The starting design was a nanobody modelled against the transcriptional regulator TrmB from Natrialbaceae.

Target sequence: MSQRQQRRRENEHGLEIDAALALLGDDYAQEILAVLIENPATAKELTERCPGSRVTIYRRLNRLEDAGLVETEIRIRSDGNHCERYRLAVEKITVSITEDGFESELRPSDEE

Starting nanobody: EVQLVESGGGLVQAGGSLRLSCVASGITDSLYYMAWYRQPPGNERDWVATIKGDKLWYADSVKGRFTVSRDNAKNTLYLQMNSLEPEDTATYYCWDQYYDIWGQGTLVTVSS

Structure prediction before any mutation:
Amino acid sequence: MSQRQQRRRENEHGLEIDAALALLGDDYAQEILAVLIENPATAKELTERCPGSRVTIYRRLNRLEDAGLVETEIRIRSDGNHCERYRLAVEKITVSITEDGFESELRPSDEE
Amino acid sequence: EVQLVESGGGLVQAGGSLRLSCVASGITDSLYYMAWYRQPPGNERDWVATIKGDKLWYADSVKGRFTVSRDNAKNTLYLQMNSLEPEDTATYYCWDQYYDIWGQGTLVTVSS
């Protein structure tokens, strides 16, 4: 079954899939993802539109990024302004329930 | 309670080196997204460097001379400053994006 060996399948230890599944079930993460499904968003927009404290939003964003569900573009200009923009990193997640547990496949949202 | 404490500042001759430390207390995972700023005497606070996860950004004025690193076992963020110039004279602050908190600062004076 190695024909599904594609360039961006990132489940090298299974830890990313466990984290991703937990986040897909998390209410705060779901709200963040709902915003990002519509369009990329800045950190300011997410803290304004999503429920939860600033710390709660950032904790979820960090974990979403570590799990591979979200990516962050950061531009720090020479005058010290930080411009953070978040977007979905995956287009599709396929999960199979097997005798050995969950197996998953992530499809990047970007091209090639 | 979360606190940041900078140390390592002092008087150094131009061309010299210093390593600043920022110790985080009351935190288990706060060193993910942090930055160094500096405030020259009589001037506004300027951005110096940022670390987020494994990514690093530096102000143009310090690129190649300053290096940020992190030691999670000691909950410490470092700023290694080499080839110091008199214009590097400032109070240096660390900042944690996660909690939006600042340390008290540590003074660096570079004499010509």
């Amino acid at each position: 079954m190695s024909q599904r060996q594609q360039r961006r399948r990132e489940n090298e230890h299974g830890l990313e899939i466990d984290a991703a599944l937990a986040l897909l079930g998390d209410d705060y993460a779901q709200e963040i993802l709902a915003v990002l499904i519509e369009n990329p968003a800045t950190a300011k927009e997410l803290t304004e539109r999503c429920p939860g404290s600033r710390v709660t939003i950032y904790r979820r964003l960090n974990r979403l990024e570590d799990a591979g569900l979200v990516e962050t573009e950061i531009r720090i200009r020479s005058d010290g302004n930080h411009c953070e923009r978040y977007r979905l990193a995956v287009e599709k997640i396929t999960v199979s329930i097997t005798e050995d547990g969950f197996e998953s496949e992530l499809r990047p949202s970007d091209e090639e | 309670e979360v606190q940041l404490v900078e140390s390592g500042g002092g008087l150094v001759q131009a061309g010299g080196s210093l390593r600043l430390s920022c110790v985080a207390s009351g935190i288990t995972d706060s060193l993910y997204y942090m930055a160094w700023y500096r405030q020259p005497p009589g001037n506004e606070r300027d951005w110096v460097a940022t670390i987020k996860g494994d990514k690093l950004w530096y102000a143009d004025s310090v690129k190649g001379r300053f290096t940020v690193s992190r030691d999670n076992a000691k909950n410490t963020l470092y700023l290694q400053m080499n080839s110091l110039e008199p214009e590097d004279t400032a109070t240096y602050y660390c900042w944690d994006q996660y909690y939006d908190i600042w340390g008290q600062g540590t003074l660096v004076t570079v004499s010509s």

Residues are numbered sequentially along each chain, not by an antibody scheme. Nothing here was measured: the structures and outcomes all came from computational prediction.

The nanobody lay across a helical surface of the target and the neighbouring strands. On the helical side, Q97 to D100 of CDR3 met target R54, Y58 and R59, while Y32 of CDR1 rested on target N62. On the strands, Y33 lay against target H82 and E84, and framework W47 joined T50 and W57 of CDR2 around target I76. Binder K52 bridged the two regions, reaching target E65, T72, I74 and Y86. Each step modified the template, meaning the best design so far, and was judged against it.

The first step, K52W in CDR2, was predicted to be harmful. The lysine had formed a salt bridge with target E65, hydrogen-bonded to T72 and Y86, and leaned on I74. The variant could not be placed reliably, perhaps because a rigid, neutral indole cannot reach those polar partners as a flexible, charged chain can.

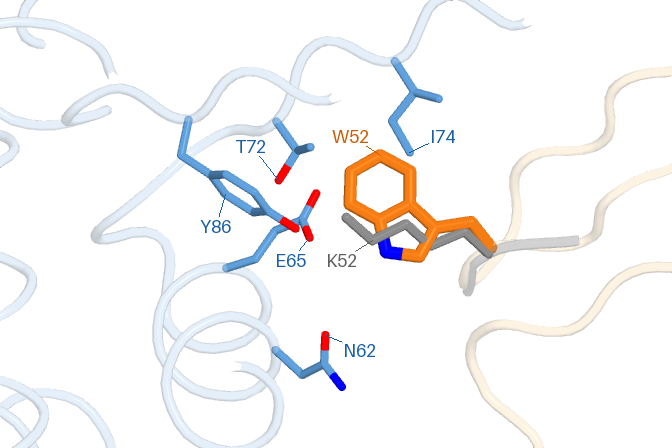
K52W laid onto the earlier pose near target E65, T72, I74 and Y86, with the old side chain gray, the new one orange and target residues blue. These views use one predicted model apiece and draw its polar contacts as dashes; the text follows the consensus of the predictions, so the two can differ.

W57F, also in CDR2, was predicted to be helpful and entered the template. Both rings packed against target I74 and I76, so the contacts alone did not explain the gain. The smaller, wholly nonpolar phenyl ring may simply have fitted these isoleucines more comfortably.

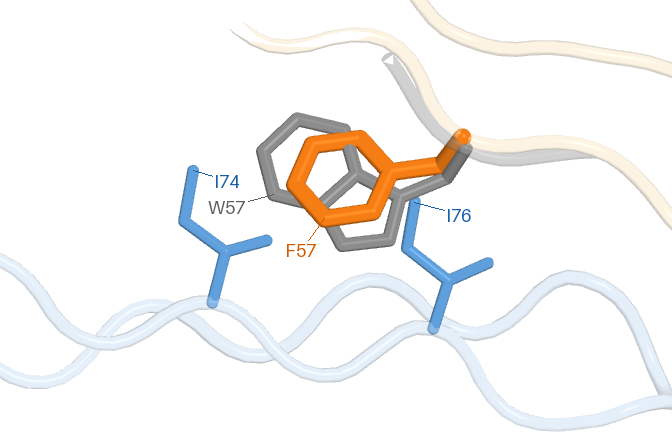
W57F beside target I74 and I76.

The next step paired S30G in CDR1 with Q97R in CDR3, and the prediction was helpful, so both were kept. Position 30 had no lasting contact before or after. Binder R97 retained a backbone hydrogen bond to target R54, gave up the glutamine's contacts with Y58 and formed a salt bridge with E84. That bridge may have outweighed the nearby positive charge of R54, although neither substitution was tested alone.

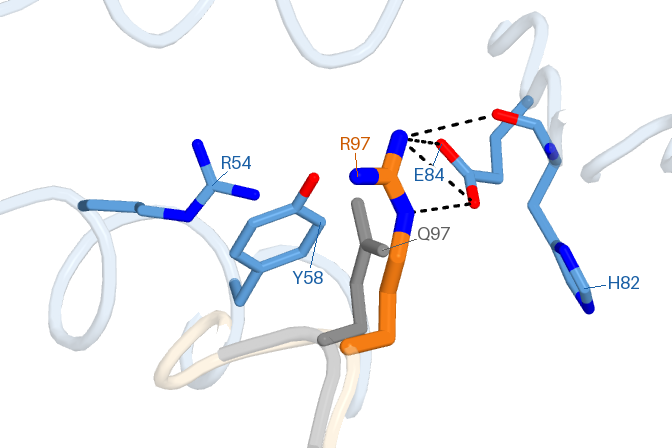
Q97R among target R54, Y58, H82 and E84.

Together, T50Y in CDR2 and Y99I in CDR3 were predicted to be very harmful. The threonine had touched and hydrogen-bonded to target H82, while the tyrosine had rested on V55 and bonded to R59. No dependable binding arrangement emerged. Crowding at H82 is a plausible cause, but the blame could not be divided.

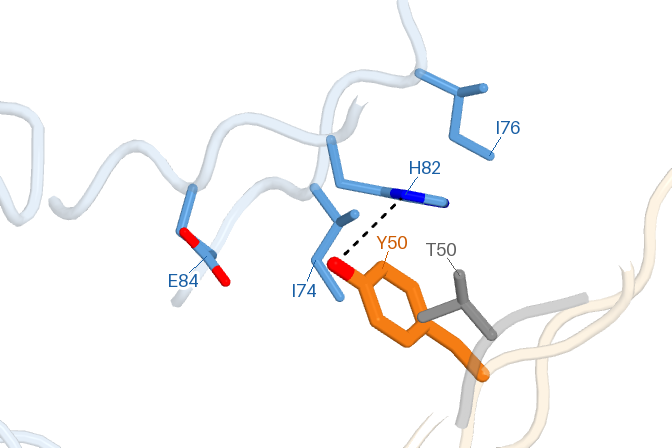
T50Y near target I74, I76, H82 and E84.

A strongly harmful effect was predicted for F57N. The phenylalanine had covered target I74 and I76, and with asparagine the nanobody's position became uncertain. A short polar amide is a poor partner for hydrocarbon side chains, which suggests that this patch needed hydrophobic cover.

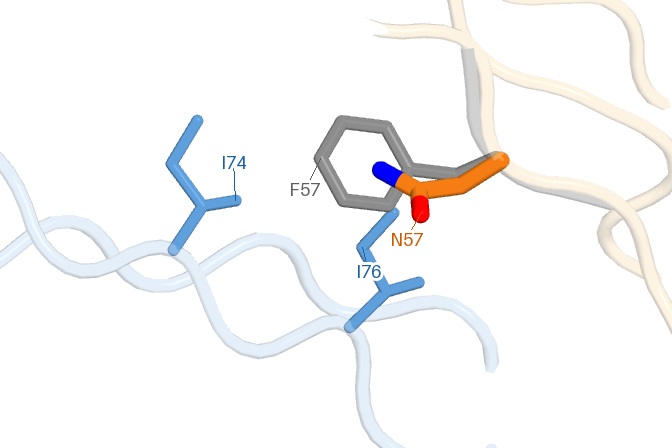
F57N laid onto the earlier pose beside target I74 and I76.

Y98V in CDR3 was predicted to be very helpful and was carried forward. The tyrosine had contacted target Y58 and N62; valine instead nestled against V55 and Y58, keeping the backbone hydrogen bond to R54. Binder R97 now packed against and hydrogen-bonded to target Y58, though binder Y32 lost a bond to D66. A compact nonpolar side chain seems to have let the loop settle better against the helix.

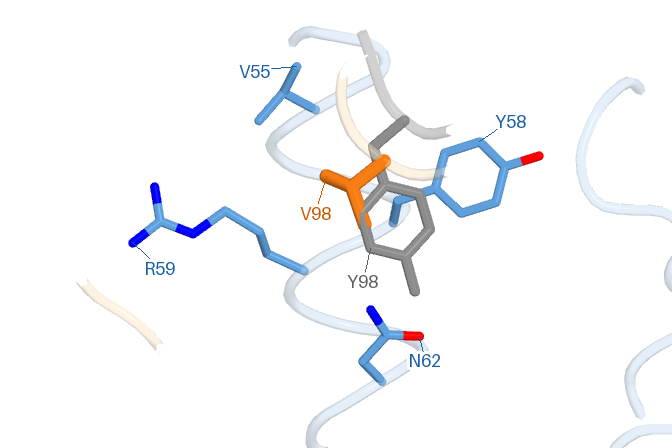
Y98V with target V55, Y58, R59 and N62.

Next came R97Y, predicted to be harmful. Tyrosine kept the backbone bond to target R54 and lay against H82, but lost the E84 salt bridge, the Y58 contacts and a bond to the H82 backbone. Binder Y37 and W95 also parted from H82. Arginine's network was apparently worth more than relief from its repulsion with R54.

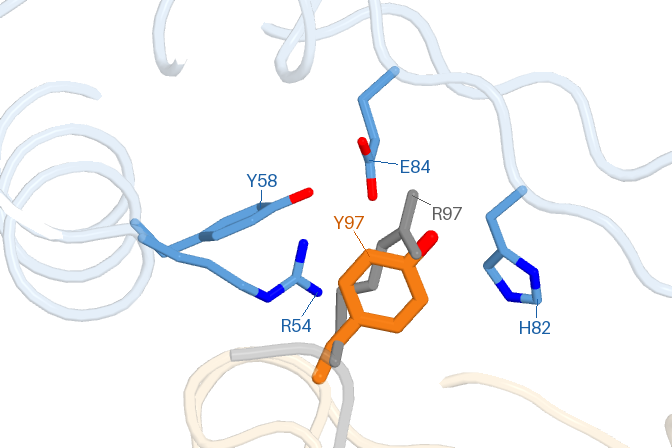
R97Y among target R54, Y58, H82 and E84.

Combining Y33D in CDR1 with Y99N was predicted to be severely harmful. Binder Y33 had packed against target H82 and E84 and hydrogen-bonded to the latter. Aspartate turned to N62 instead and put a negative charge near E84, while binder N99 only grazed target V55. Repulsion and lost packing could both have contributed.

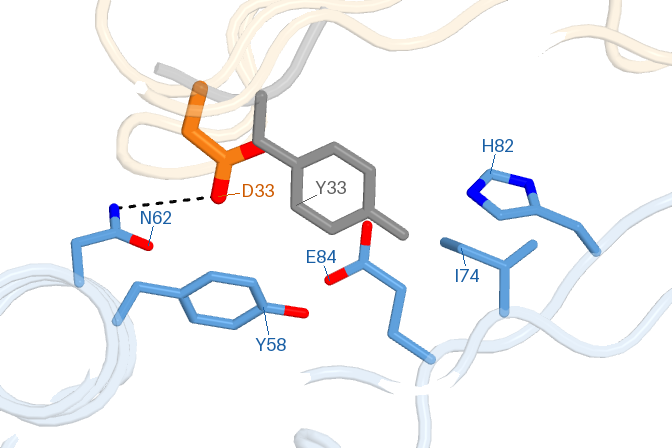
Y33D near target Y58, N62, H82 and E84.

On its own, Y33L was predicted to be harmful. Leucine touched target I74 and E84 but lost the H82 packing and the hydrogen bond, and binder K52 and K55 lost links to target T72 and E65, respectively. Hydrophobic bulk alone seemed unable to replace a ring bearing a hydroxyl.

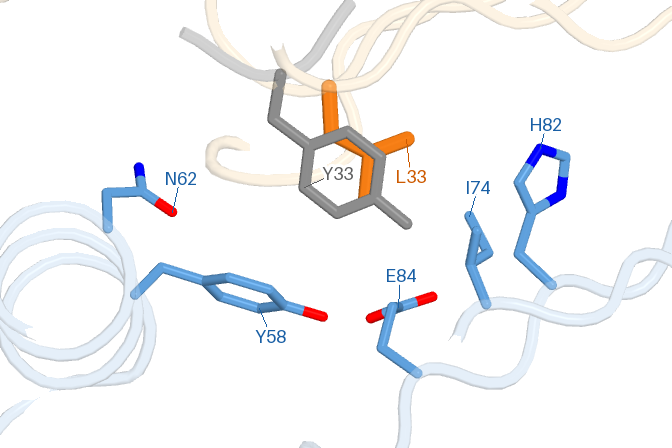
Y33L near target I74, H82 and E84.

K55T in CDR2 was predicted to be harmless, changing little, and the template stayed as it was. The lysine's salt bridge with target E65 and bond to the T72 backbone both vanished, with nothing in their place. They may have been dispensable because binder K52 also paired with E65.

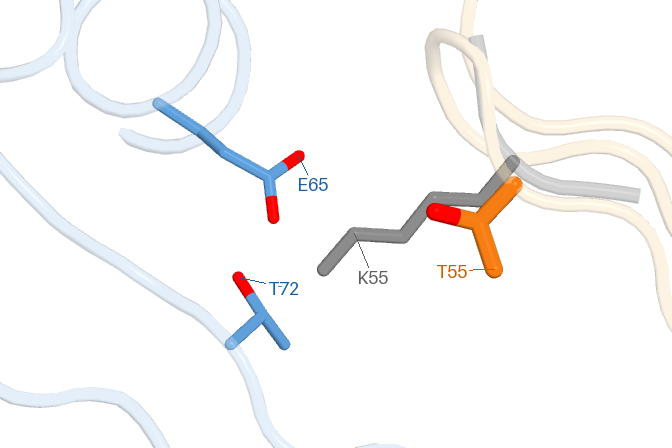
K55T beside target E65 and T72.

For V98R, the prediction was strongly harmful. Valine had fitted against target V55 and Y58, whereas the arginine variant yielded no trustworthy complex. A long cation probably suited neither that nonpolar spot nor the flanking target R54 and R59.

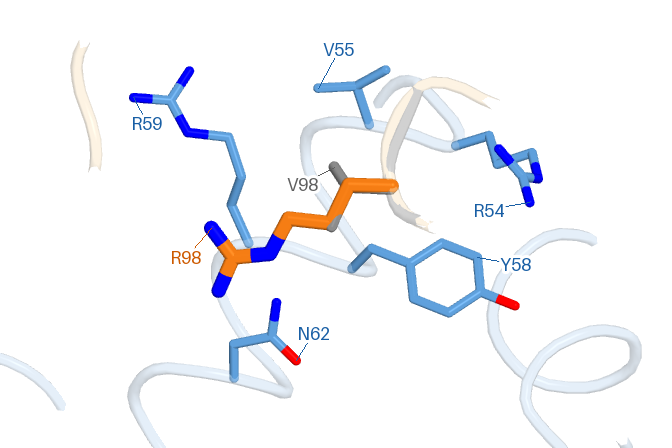
V98R laid onto the earlier pose near target R54, V55, Y58 and R59.

Y99Q was predicted to be harmless but brought no advantage, and was not adopted. Glutamine rested on target V55 as tyrosine had, suggesting that this contact did not require an aromatic ring.

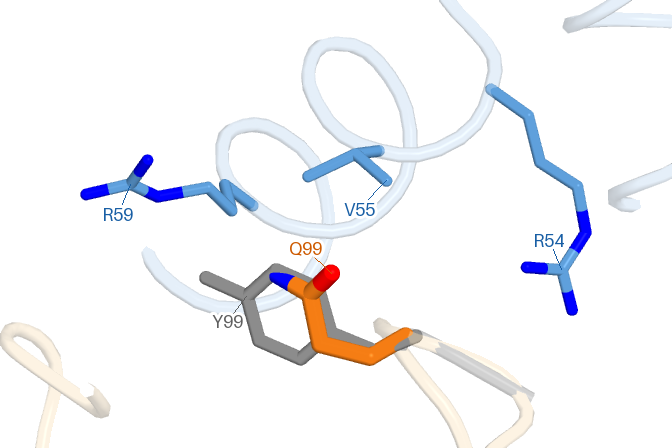
Y99Q near target R54, V55 and R59.

In CDR1, Y32D was predicted to be harmful. The tyrosine had lain across target N62 and D66 and hydrogen-bonded to E65. Aspartate contacted only N62, albeit with a hydrogen bond, and binder K52 lost its bond to target T72. A short acidic side chain was probably a poor match for this acidic stretch of helix.

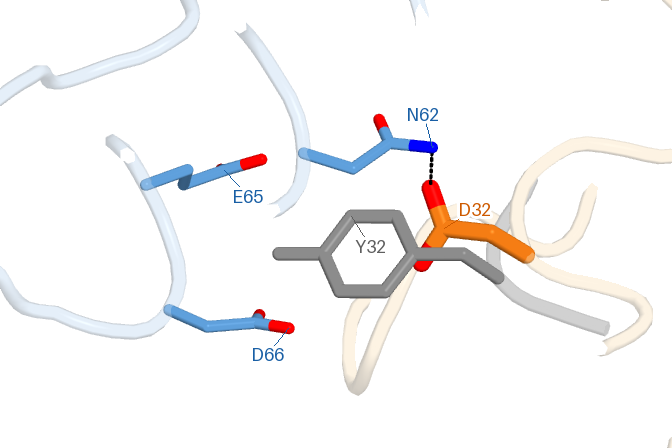
Y32D beside target N62, E65 and D66.

The substitution T50W was predicted to be very harmful. Tryptophan both touched and hydrogen-bonded to target H82, just as threonine had, but its neighbours suffered: binder Y33 lost its packing with H82, R97 its bond to the H82 backbone, and K55 its bridge to target E65. The large ring probably crowded them, consistent with the earlier variant containing T50Y.

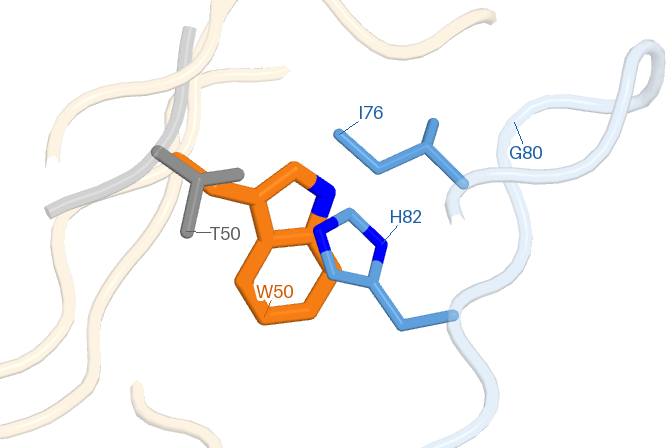
T50W near target I76, G80 and H82.

Y33T with V98L was predicted to be markedly harmful. Binder T33 made no persistent contact, giving up target H82 and E84, while L98 kept valine's contacts and added target R59. Binder K52 shifted from target T72 and I74 towards E84 and Y86. Losing the tyrosine is a likely cause given the Y33L result, but leucine's own effect remained unknown.

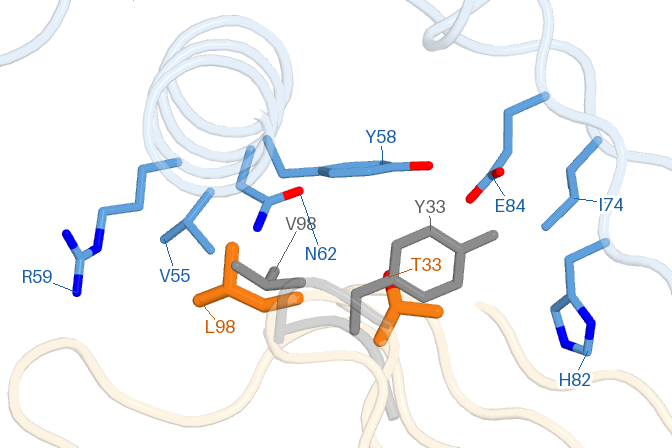
Y33T and V98L with target V55, Y58, R59, H82 and E84.

K55Q was predicted to be harmless, with no real gain, and left the template unchanged. Glutamine replaced the salt bridge to target E65 with a hydrogen bond and dropped the T72 backbone contact. As with threonine, the charge here appeared optional.

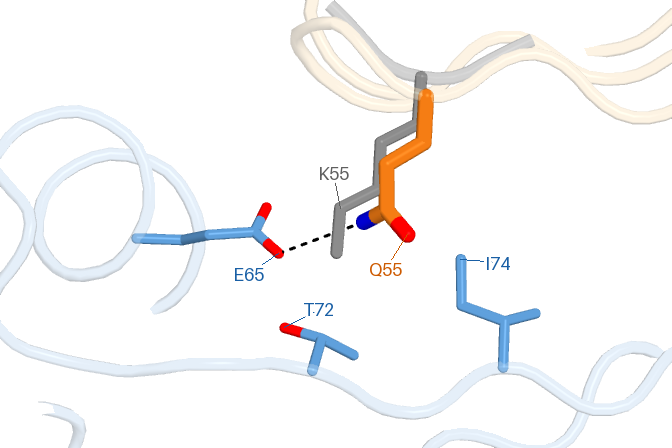
K55Q beside target E65, T72 and I74.

The best design overall carried S30G, W57F, Q97R and Y98V. It was predicted to be far better than the start, with a confidently modelled interface.

Final nanobody: EVQLVESGGGLVQAGGSLRLSCVASGITDGLYYMAWYRQPPGNERDWVATIKGDKLFYADSVKGRFTVSRDNAKNTLYLQMNSLEPEDTATYYCWDRVYDIWGQGTLVTVSS

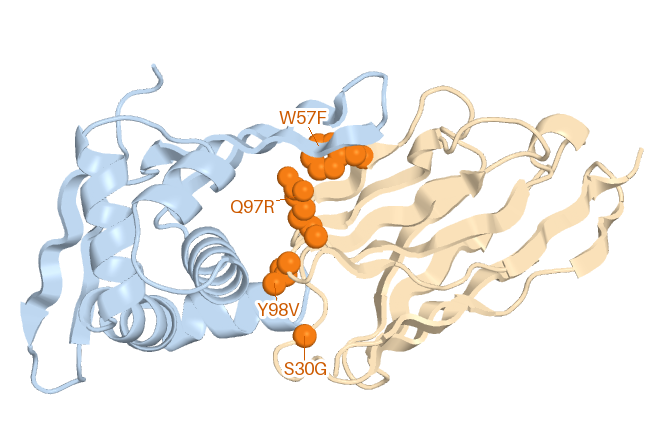
The final complex, with the target pale blue, the binder pale orange and side chains that differ from the start as orange spheres.

Against this target, the predictions favored hydrophobic cover of the right size: phenylalanine at binder position 57 over target I74 and I76, and a compact valine at 98 against target V55 and Y58. They favored positive side chains reaching the target's glutamates, with binder K52 at E65 and R97 at E84. Tyrosines at binder positions 32 and 33 supplied both packing and hydrogen bonds to those same glutamates. Around target H82, a small T50 appeared to leave room for binder Y33, Y37, W47, W95 and R97.

Binder position 55 tolerated neutral polar residues, and 99 accepted glutamine. The predictions argued against bulky rings at 50 and 52, a small polar residue at 57, tyrosine at 97, arginine or tyrosine at 98, and trading the CDR1 tyrosines for shorter side chains, especially acidic ones facing the target's own acidic residues.